# Tuning a nanobody against TusB

The target is TusB, a sulfurtransferase complex subunit from Oceanospirillaceae. The site spans a helix, neighbouring strands and loops, combining hydrophobic surface with charged side chains.

Target sequence: MIVHTLFSDSPDTLSQVVAALLPGDVVLLAGDGCYQNARAKQVTPDADLFMLIEDARVRGVNDATARLISDTEWVTLTAESQQVMSWF

Starting nanobody: QVQLVEYGGGSVQAGGYLRLSCVASGSIESFFKMGWYRQAPGKERELVASITLGGRTNYADSVKGRFTISRDNAKNTVYLQMNSLKPEDTAVYYCAASKSYYGPYDYWGQGTQVTVSS

This is the structural model for those sequences.
Amino acid sequence: MIVHTLFSDSPDTLSQVVAALLPGDVVLLAGDGCYQNARAKQVTPDADLFMLIEDARVRGVNDATARLISDTEWVTLTAESQQVMSWF
Amino acid sequence: QVQLVEYGGGSVQAGGYLRLSCVASGSIESFFKMGWYRQAPGKERELVASITLGGRTNYADSVKGRFTISRDNAKNTVYLQMNSLKPEDTAVYYCAASKSYYGPYDYWGQGTQVTVSS
């Protein structure tokens, strides 16, 4: 089970994440990836979609369809995953 | 100290419905997973339904289409709507929760009896 961390606001990068998703994988929006909040929800209906609270806050992303998580929850999520993939 | 307390168990005739709730107290943090397990006499405890913090659900085949799990993350509460109940659904139902997304359930309720009469 993989945590896919999307740092990019590029739709092409989001498409690559979608293509790599397996059952039980999670998508996490971080950095500029927070701008893809609504788009990611539409294209990852079978995966849990999270977003870092602080990254969203500093970018003014207020319409969160992704579930907001803290830095502590981020550490727990990634520490317990089999692999973390970062997408830029 | 986290406590899970189940509510809503009882006796009902086949074809009836019940709604279970489970309230988690003693933690202000969200649980990545919450769920319901059941154990009938002479059987092993089995997963009935689970729901993640992100809203993903999973159901045992025997209850799919009849049971619905939901949660209120602000209240750390999980619900199980049980429709079209069958005598085979008779069991003690346990609420479970985990602060781990991929780890085991670490917190368990004491259970509530559900009895379905034919």
């Amino acid at each position: 089970m993989i945590v896919h961390t999307l740092f990019s606001d590029s739709p092409d990068t989001l498409s690559q994440v979608v293509a790599a998703l397996l059952p039980g994988d999670v998508v996490l929006l971080a950095g500029d990836g927070c701008y893809q909040n609504a788009r990611a929800k539409q294209v990852t209906p079978d995966a849990d979609l999270f977003m870092l609270i602080e990254d969203a806050r500093v970018r003014g992303v207020n319409d969160a369809t992704a579930r907001l998580i803290s830095d502590t929850e981020w550490v727990t999520l990634t520490a317990e995953s089999q692999q973390v993939m970062s997408w830029f | 100290q986290v406590q899970l307390v189940e509510y809503g168990g009882g006796s009902v005739q086949a074809g009836g419905y019940l709604r279970l709730s489970c309230v988690a107290s003693g933690s202000i943090e969200s649980f990545f997973k919450m769920g319901w397990y059941r154990q009938a006499p002479g059987k092993e405890r089995e997963l009935v339904a689970s729901i993640t913090l992100g809203g993903r659900t999973n159901y045992a085949d025997s209850v799919k289409g009849r049971f619905t799990i939901s949660r209120d993350n602000a209240k750390n509460t999980v619900y199980l709507q049980m429709n079209s109940l069958k005598p085979e659904d008779t069991a003690v139902y346990y609420c479970a929760a985990s602060k781990s997304y991929y780890g085991p359930y670490d917190y368990w309720g004491q259970g509530t009896q559900v009895t379905v009469s034919s």

Numbering is sequential along each chain, with no antibody scheme. Initially, the nanobody's Phe32 (CDR1), Leu53 (CDR2) and Tyr101 (CDR3) gather around target Phe50, while its Thr52, Arg56 and Tyr101 hydrogen-bond to target Asp48.

Every structure and outcome here is a computed prediction rather than a laboratory measurement. Each round mutates the incumbent, the best nanobody so far, and is judged against it.

## Round 1

Changing threonine 52 to serine, serine 100 to arginine and tyrosine 102 to valine leaves predicted affinity about level, so the incumbent stays.

Ser52 keeps the hydrogen bond to target Asp48. Arg100 rests against target Glu80 but lacks serine's hydrogen bond to it. Val102 gives up tyrosine's contacts with target Gly24 and Ser81, while the backbone at 101 and 102 now bonds to Glu80. Gains and losses may cancel.

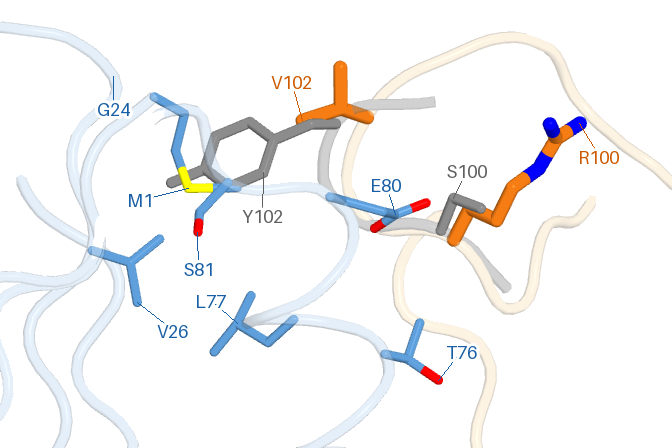
Tyrosine 102 to valine and serine 100 to arginine near target Met1 and Glu80, with old side chains gray, new ones orange and target residues blue. Dashes in these pictures mark polar contacts in a single prediction; some don't hold up in repeat predictions, and the text doesn't count them.

## Round 2

With leucine 53 to aspartate, glycine 54 to leucine and tyrosine 102 to arginine, the modelled interface deteriorates sharply.

No reliable binding arrangement emerges. Aspartate would put charge where leucine covered target Phe50, and position 54 gains bulk, but the effects cannot be separated.

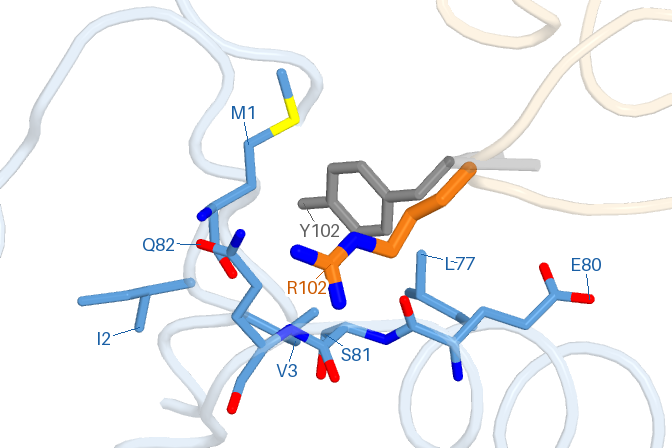
Tyrosine 102 to arginine, overlaid on the earlier pose near target Met1, Glu80 and Ser81.

## Round 3

Threonine 52 to serine, lysine 99 to histidine and tyrosine 102 to valine give higher predicted affinity, and this variant becomes the incumbent.

Ser52 again bonds to target Asp48, and the CDR3 backbone to target Glu80. Binder Tyr101 also reaches target Met1, though binder Arg56 leaves target Asp46. His99, like lysine, only grazes target Thr76. The difference from round 1 could come from keeping Ser100, adding His99, or both.

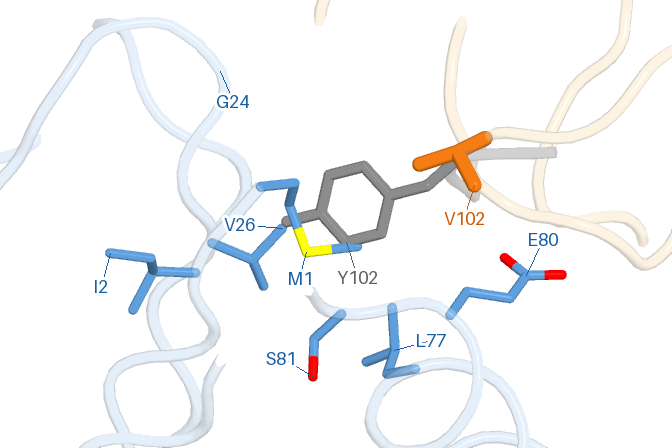
Tyrosine 102 to valine beside target Met1, Gly24 and Glu80.

## Round 4

Next come phenylalanine 32 to methionine and leucine 53 to isoleucine. The modelled interface improves, and both are carried forward.

Met32 lies along target Glu73, Thr76 and Leu77 but drops phenylalanine's contact with Phe50. Ile53 still sits against target Phe50 and Arg67. Flexible methionine and branched isoleucine may fit more comfortably, though neither is tested alone.

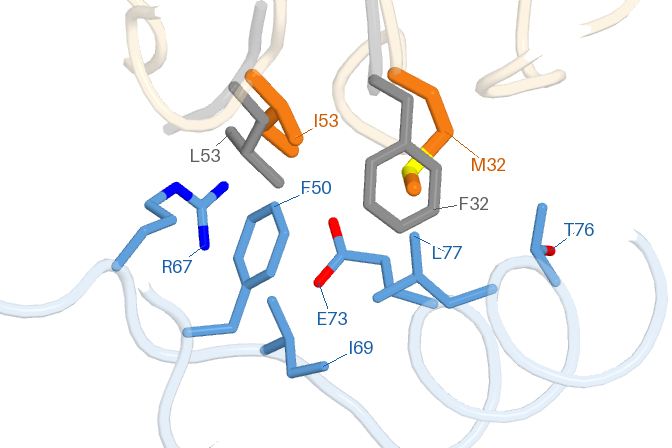
Phenylalanine 32 to methionine and leucine 53 to isoleucine near target Phe50, Arg67 and Leu77.

## Round 5

Reverting serine 52 to threonine, isoleucine 53 to leucine and valine 102 to tyrosine makes predicted affinity much lower. The incumbent stands.

The placement becomes uncertain, although these residues all served in the starting design. Their effect apparently depends on context, which now includes binder Met32 and His99.

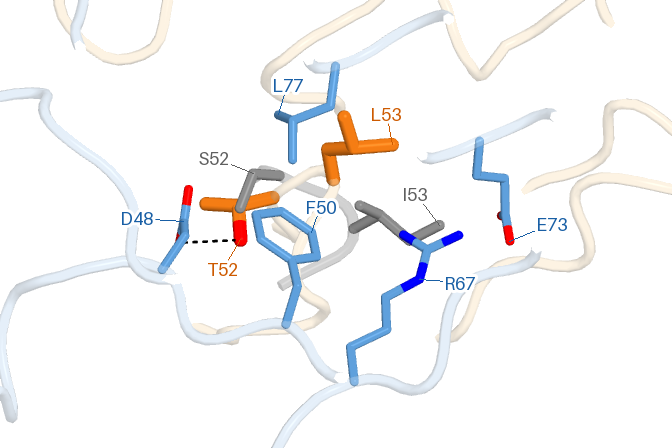
Isoleucine 53 to leucine and serine 52 to threonine near target Asp48, Phe50 and Arg67.

## Round 6

After isoleucine 53 to methionine, arginine 56 to leucine and tyrosine 101 to valine, the modelled interface deteriorates severely.

No dependable complex forms. Tyr101 spans target Met1, Val26, Phe50 and Leu77 and bonds to Asp48. Valine lacks both its reach and its hydroxyl, though the CDR2 mutations may contribute.

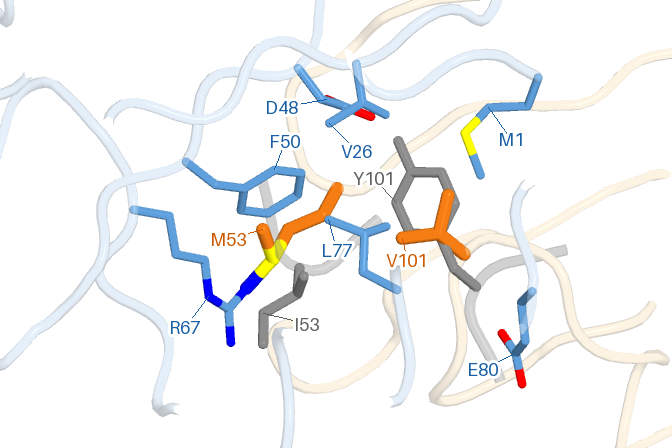
Tyrosine 101 to valine and isoleucine 53 to methionine near target Val26, Asp48 and Phe50.

## Round 7

Serine 30 to proline, tyrosine 101 to tryptophan and glycine 103 to serine lower predicted affinity steeply.

The binding geometry is unresolved. Tryptophan is aromatic, but bulkier and without tyrosine's hydroxyl. Positions 30 and 103 lie at the interface's edge, where these mutations could alter loop shape.

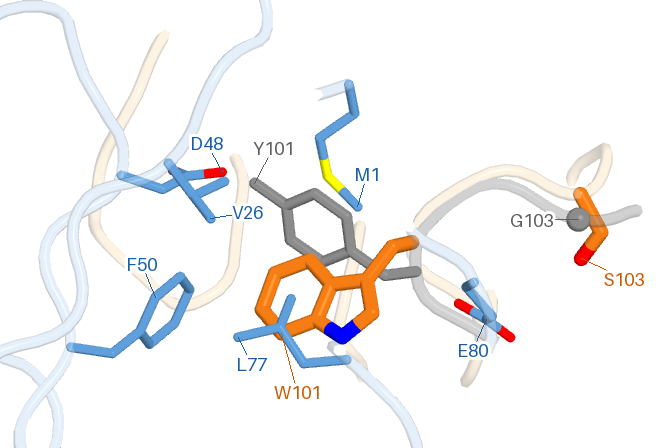
Tyrosine 101 to tryptophan and glycine 103 to serine near target Asp48, Phe50 and Glu80.

## Round 8

Combining isoleucine 53 to glutamate, arginine 56 to histidine and tyrosine 101 to asparagine yields far lower predicted affinity.

The nanobody has no convincing placement. Both of its side chains covering target Phe50 become polar, which plausibly leaves that ring poorly buried.

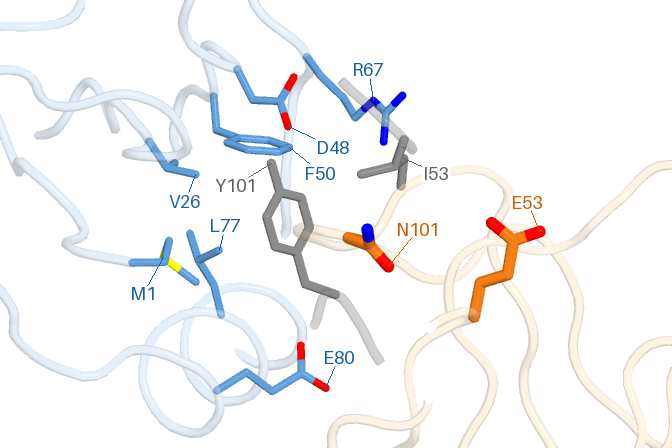
Tyrosine 101 to asparagine and isoleucine 53 to glutamate around target Phe50 and Arg67.

## Round 9

For tyrosine 101 to threonine with valine 102 to isoleucine, the modelled interface deteriorates greatly.

The pose is unreliable. Threonine offers a hydroxyl, but probably on too short a side chain to reach target Asp48. Ile102's share is unknown.

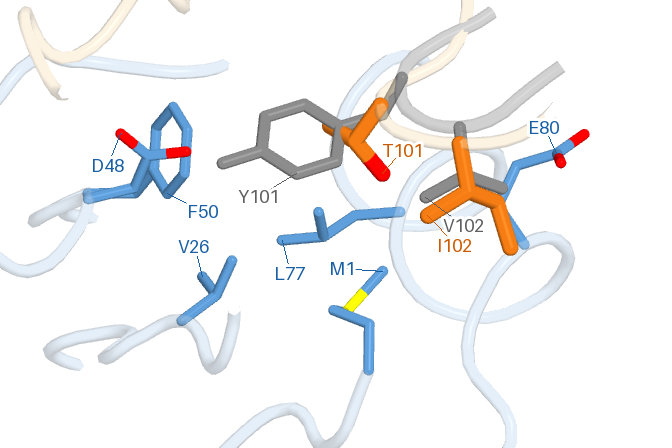
Tyrosine 101 to threonine and valine 102 to isoleucine near target Met1, Asp48 and Glu80.

## Round 10

On its own, glycine 54 to arginine sends predicted affinity far lower.

Gly54 only brushes target Asp48, Phe50 and Arg67, yet replacing it leaves no trustworthy pose. There may be no room for a side chain, or CDR2 may need glycine's backbone flexibility.

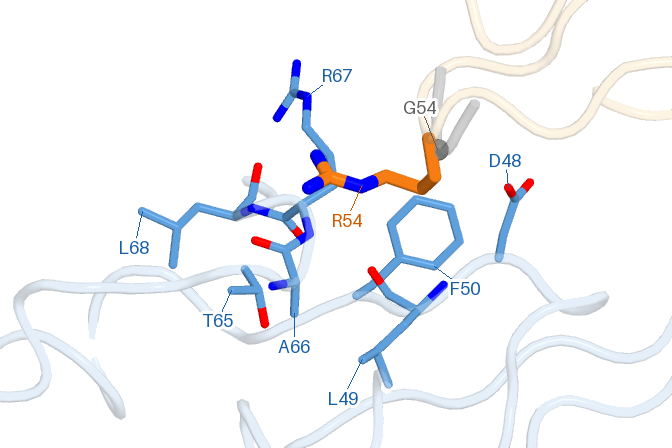
Glycine 54 to arginine, overlaid on the earlier pose near target Asp48, Phe50 and Arg67.

## Round 11

Tyrosine 101 to asparagine, now alone, makes the modelled interface deteriorate drastically.

This mutation suffices to unsettle the complex without its round 8 companions. A short amide presumably cannot replace the ring against target Val26, Phe50 and Leu77.

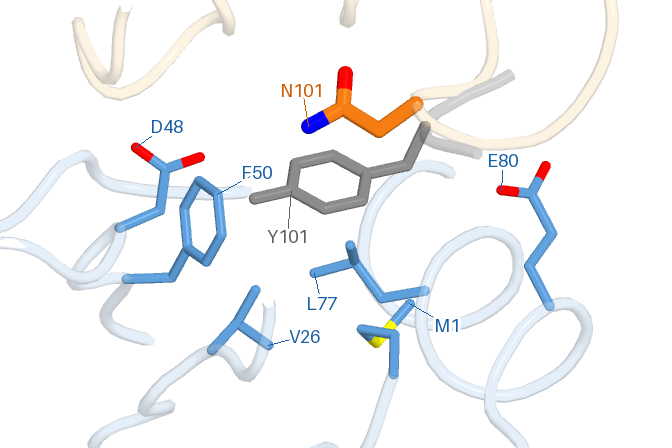
Tyrosine 101 to asparagine, overlaid on the earlier pose near target Val26, Phe50 and Leu77.

## Round 12

Pairing glycine 54 to leucine with arginine 56 to glutamate leaves predicted affinity much lower.

No clear docking arrangement survives. Leucine may crowd the loop, while glutamate would bring negative charge near target Asp46 and Asp48.

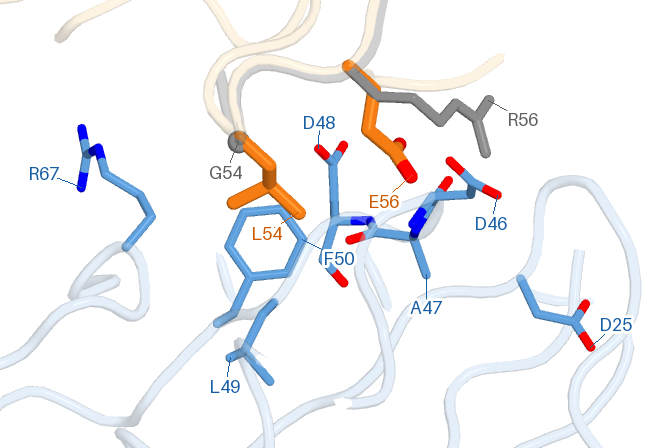
Glycine 54 to leucine and arginine 56 to glutamate, overlaid on the earlier pose near target Asp46, Asp48 and Phe50.

## Round 13

With phenylalanine 31 to leucine, predicted affinity is higher, and the variant takes over as incumbent.

Neither side chain touches the target consistently, so contacts do not explain the result. An indirect effect on CDR1's shape is possible.

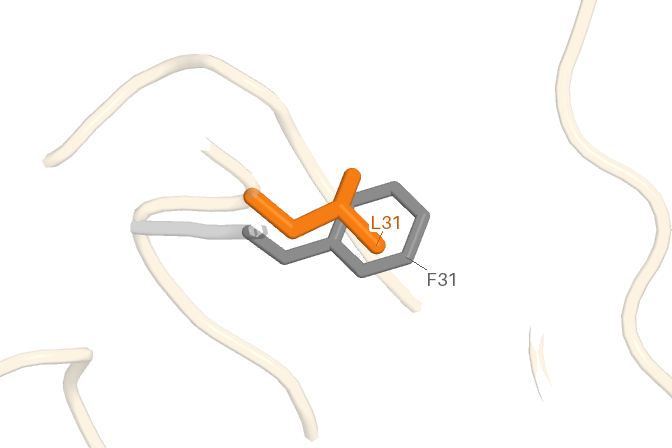
Phenylalanine 31 to leucine, with no target residue close enough to draw.

## Round 14

Changing tyrosine 101 to glutamine causes a large drop in predicted affinity, so the incumbent stays.

Glutamine reaches further than asparagine, but the placement is again uncertain. Hydrogen-bonding ability seems insufficient without the ring.

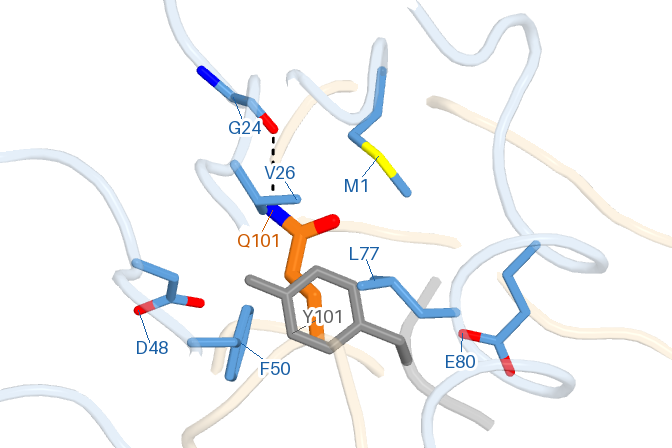
Tyrosine 101 to glutamine among target Val26, Asp48, Phe50 and Leu77.

## Round 15

Under tyrosine 101 to phenylalanine, the modelled interface deteriorates heavily.

Only the hydroxyl is removed, yet no credible pose remains. This suggests that the hydrogen bond to target Asp48 matters alongside the ring's packing.

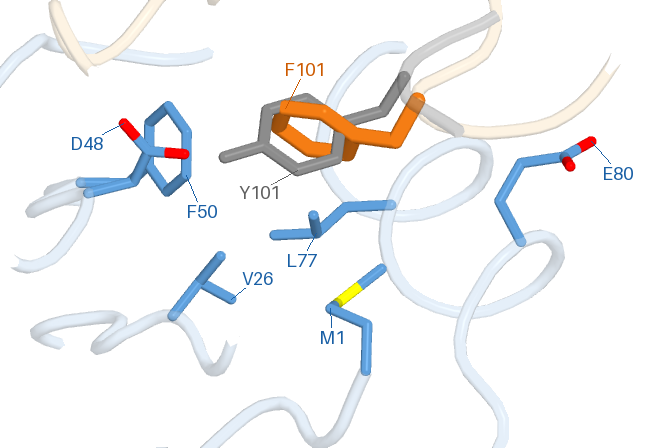
Tyrosine 101 to phenylalanine near target Asp48 and Phe50.

## Round 16

Serine 52 to asparagine gives far lower predicted affinity.

Asn52 still bonds to target Asp48, but its neighbours rearrange. Binder Arg56 loses its backbone bond to Asp48 and engages target Asp46 and Ala47. Binder Ile53 trades packing on target Arg67 for a backbone bond. The larger amide may push CDR2 out of position.

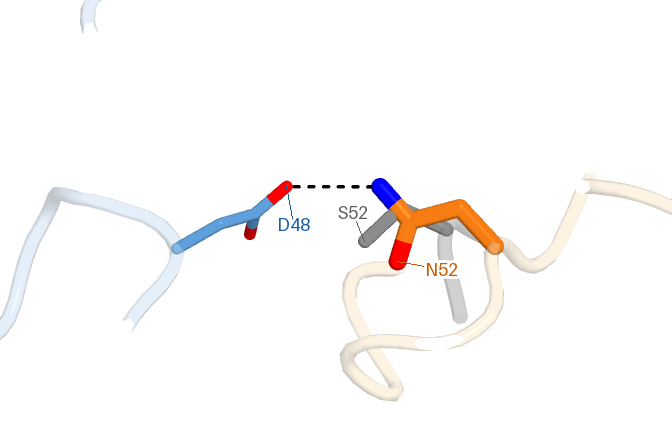
Serine 52 to asparagine beside target Asp48.

## Round 17

After glycine 54 to histidine, the modelled interface deteriorates badly.

The complex cannot be placed confidently. A compact, mostly neutral ring fares like arginine, pointing to space or backbone shape more than charge.

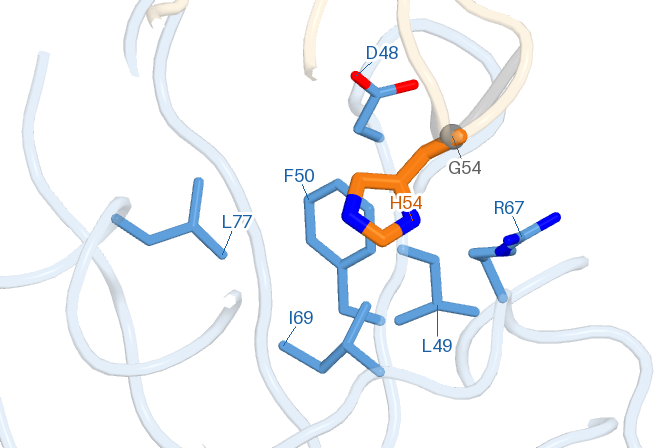
Glycine 54 to histidine, overlaid on the earlier pose near target Asp48, Phe50 and Arg67.

## Round 18

Predicted affinity is much lower with glycine 54 to lysine.

Even a flexible side chain that might pair with target Asp48 produces no settled pose, consistent with a need for glycine here.

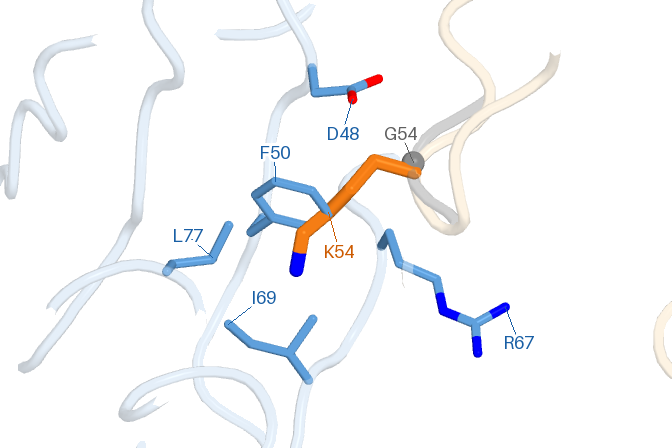
Glycine 54 to lysine, overlaid on the earlier pose near target Asp48, Phe50 and Arg67.

## Round 19

With isoleucine 53 to leucine and glycine 103 to valine, the modelled interface deteriorates substantially, and the incumbent remains.

Leu53 keeps target Phe50 and Arg67 and adds Glu73. Val103 loses glycine's faint contact with target Glu80, while binder Val102 loses its packing on target Met1 and its backbone bond to Glu80. Valine may distort CDR3, but neither mutation is isolated.

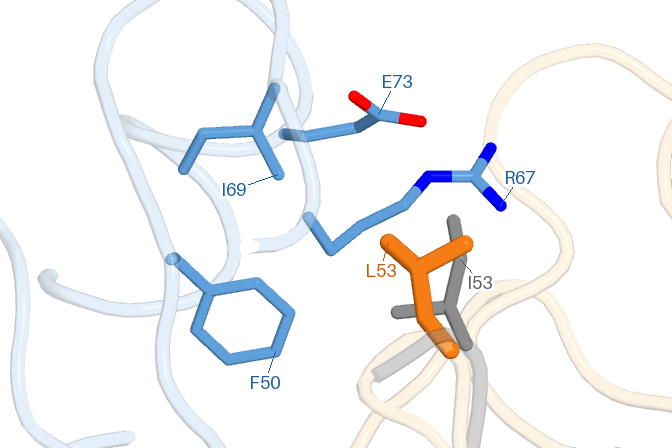
Isoleucine 53 to leucine near target Phe50, Arg67 and Glu73.

## The resulting nanobody

The best design comes from round 13 and carries Leu31, Met32, Ser52, Ile53, His99 and Val102. Its predicted affinity is far higher than the starting nanobody's, with moderate confidence in the modelled interface.

Final sequence: QVQLVEYGGGSVQAGGYLRLSCVASGSIESLMKMGWYRQAPGKERELVASISIGGRTNYADSVKGRFTISRDNAKNTVYLQMNSLKPEDTAVYYCAASHSYVGPYDYWGQGTQVTVSS

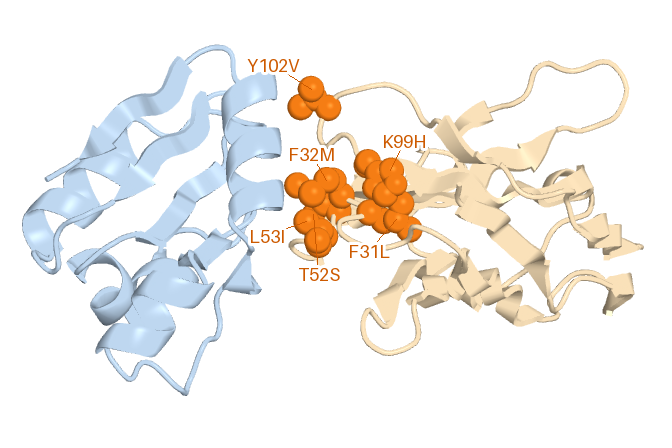
The final complex, with target pale blue, binder pale orange and side chains that differ from the start as orange spheres.

## What TusB wants from a binder

The predictions favor tyrosine at binder position 101, its ring against target Met1, Val26, Phe50 and Leu77 and its hydroxyl at Asp48. In CDR2, they favor a small hydroxyl side chain at 52 for target Asp48, a hydrophobe such as isoleucine at 53 for Phe50 and Arg67, and glycine at 54. Binder Arg56 adds a backbone bond to Asp48.

Along the target helix, the favored design places Ser30 at Glu73 and Met32 against Glu73, Thr76 and Leu77. It holds target Glu80 through Ser100 and the backbone of Tyr101 and Val102. Leu31 appears to help indirectly.

The predictions argue most clearly against replacing Tyr101, adding bulk at 54 or putting asparagine at 52. Acidic residues at 53 or 56 and side chains at 103 also look unfavorable, though they appear only alongside other mutations.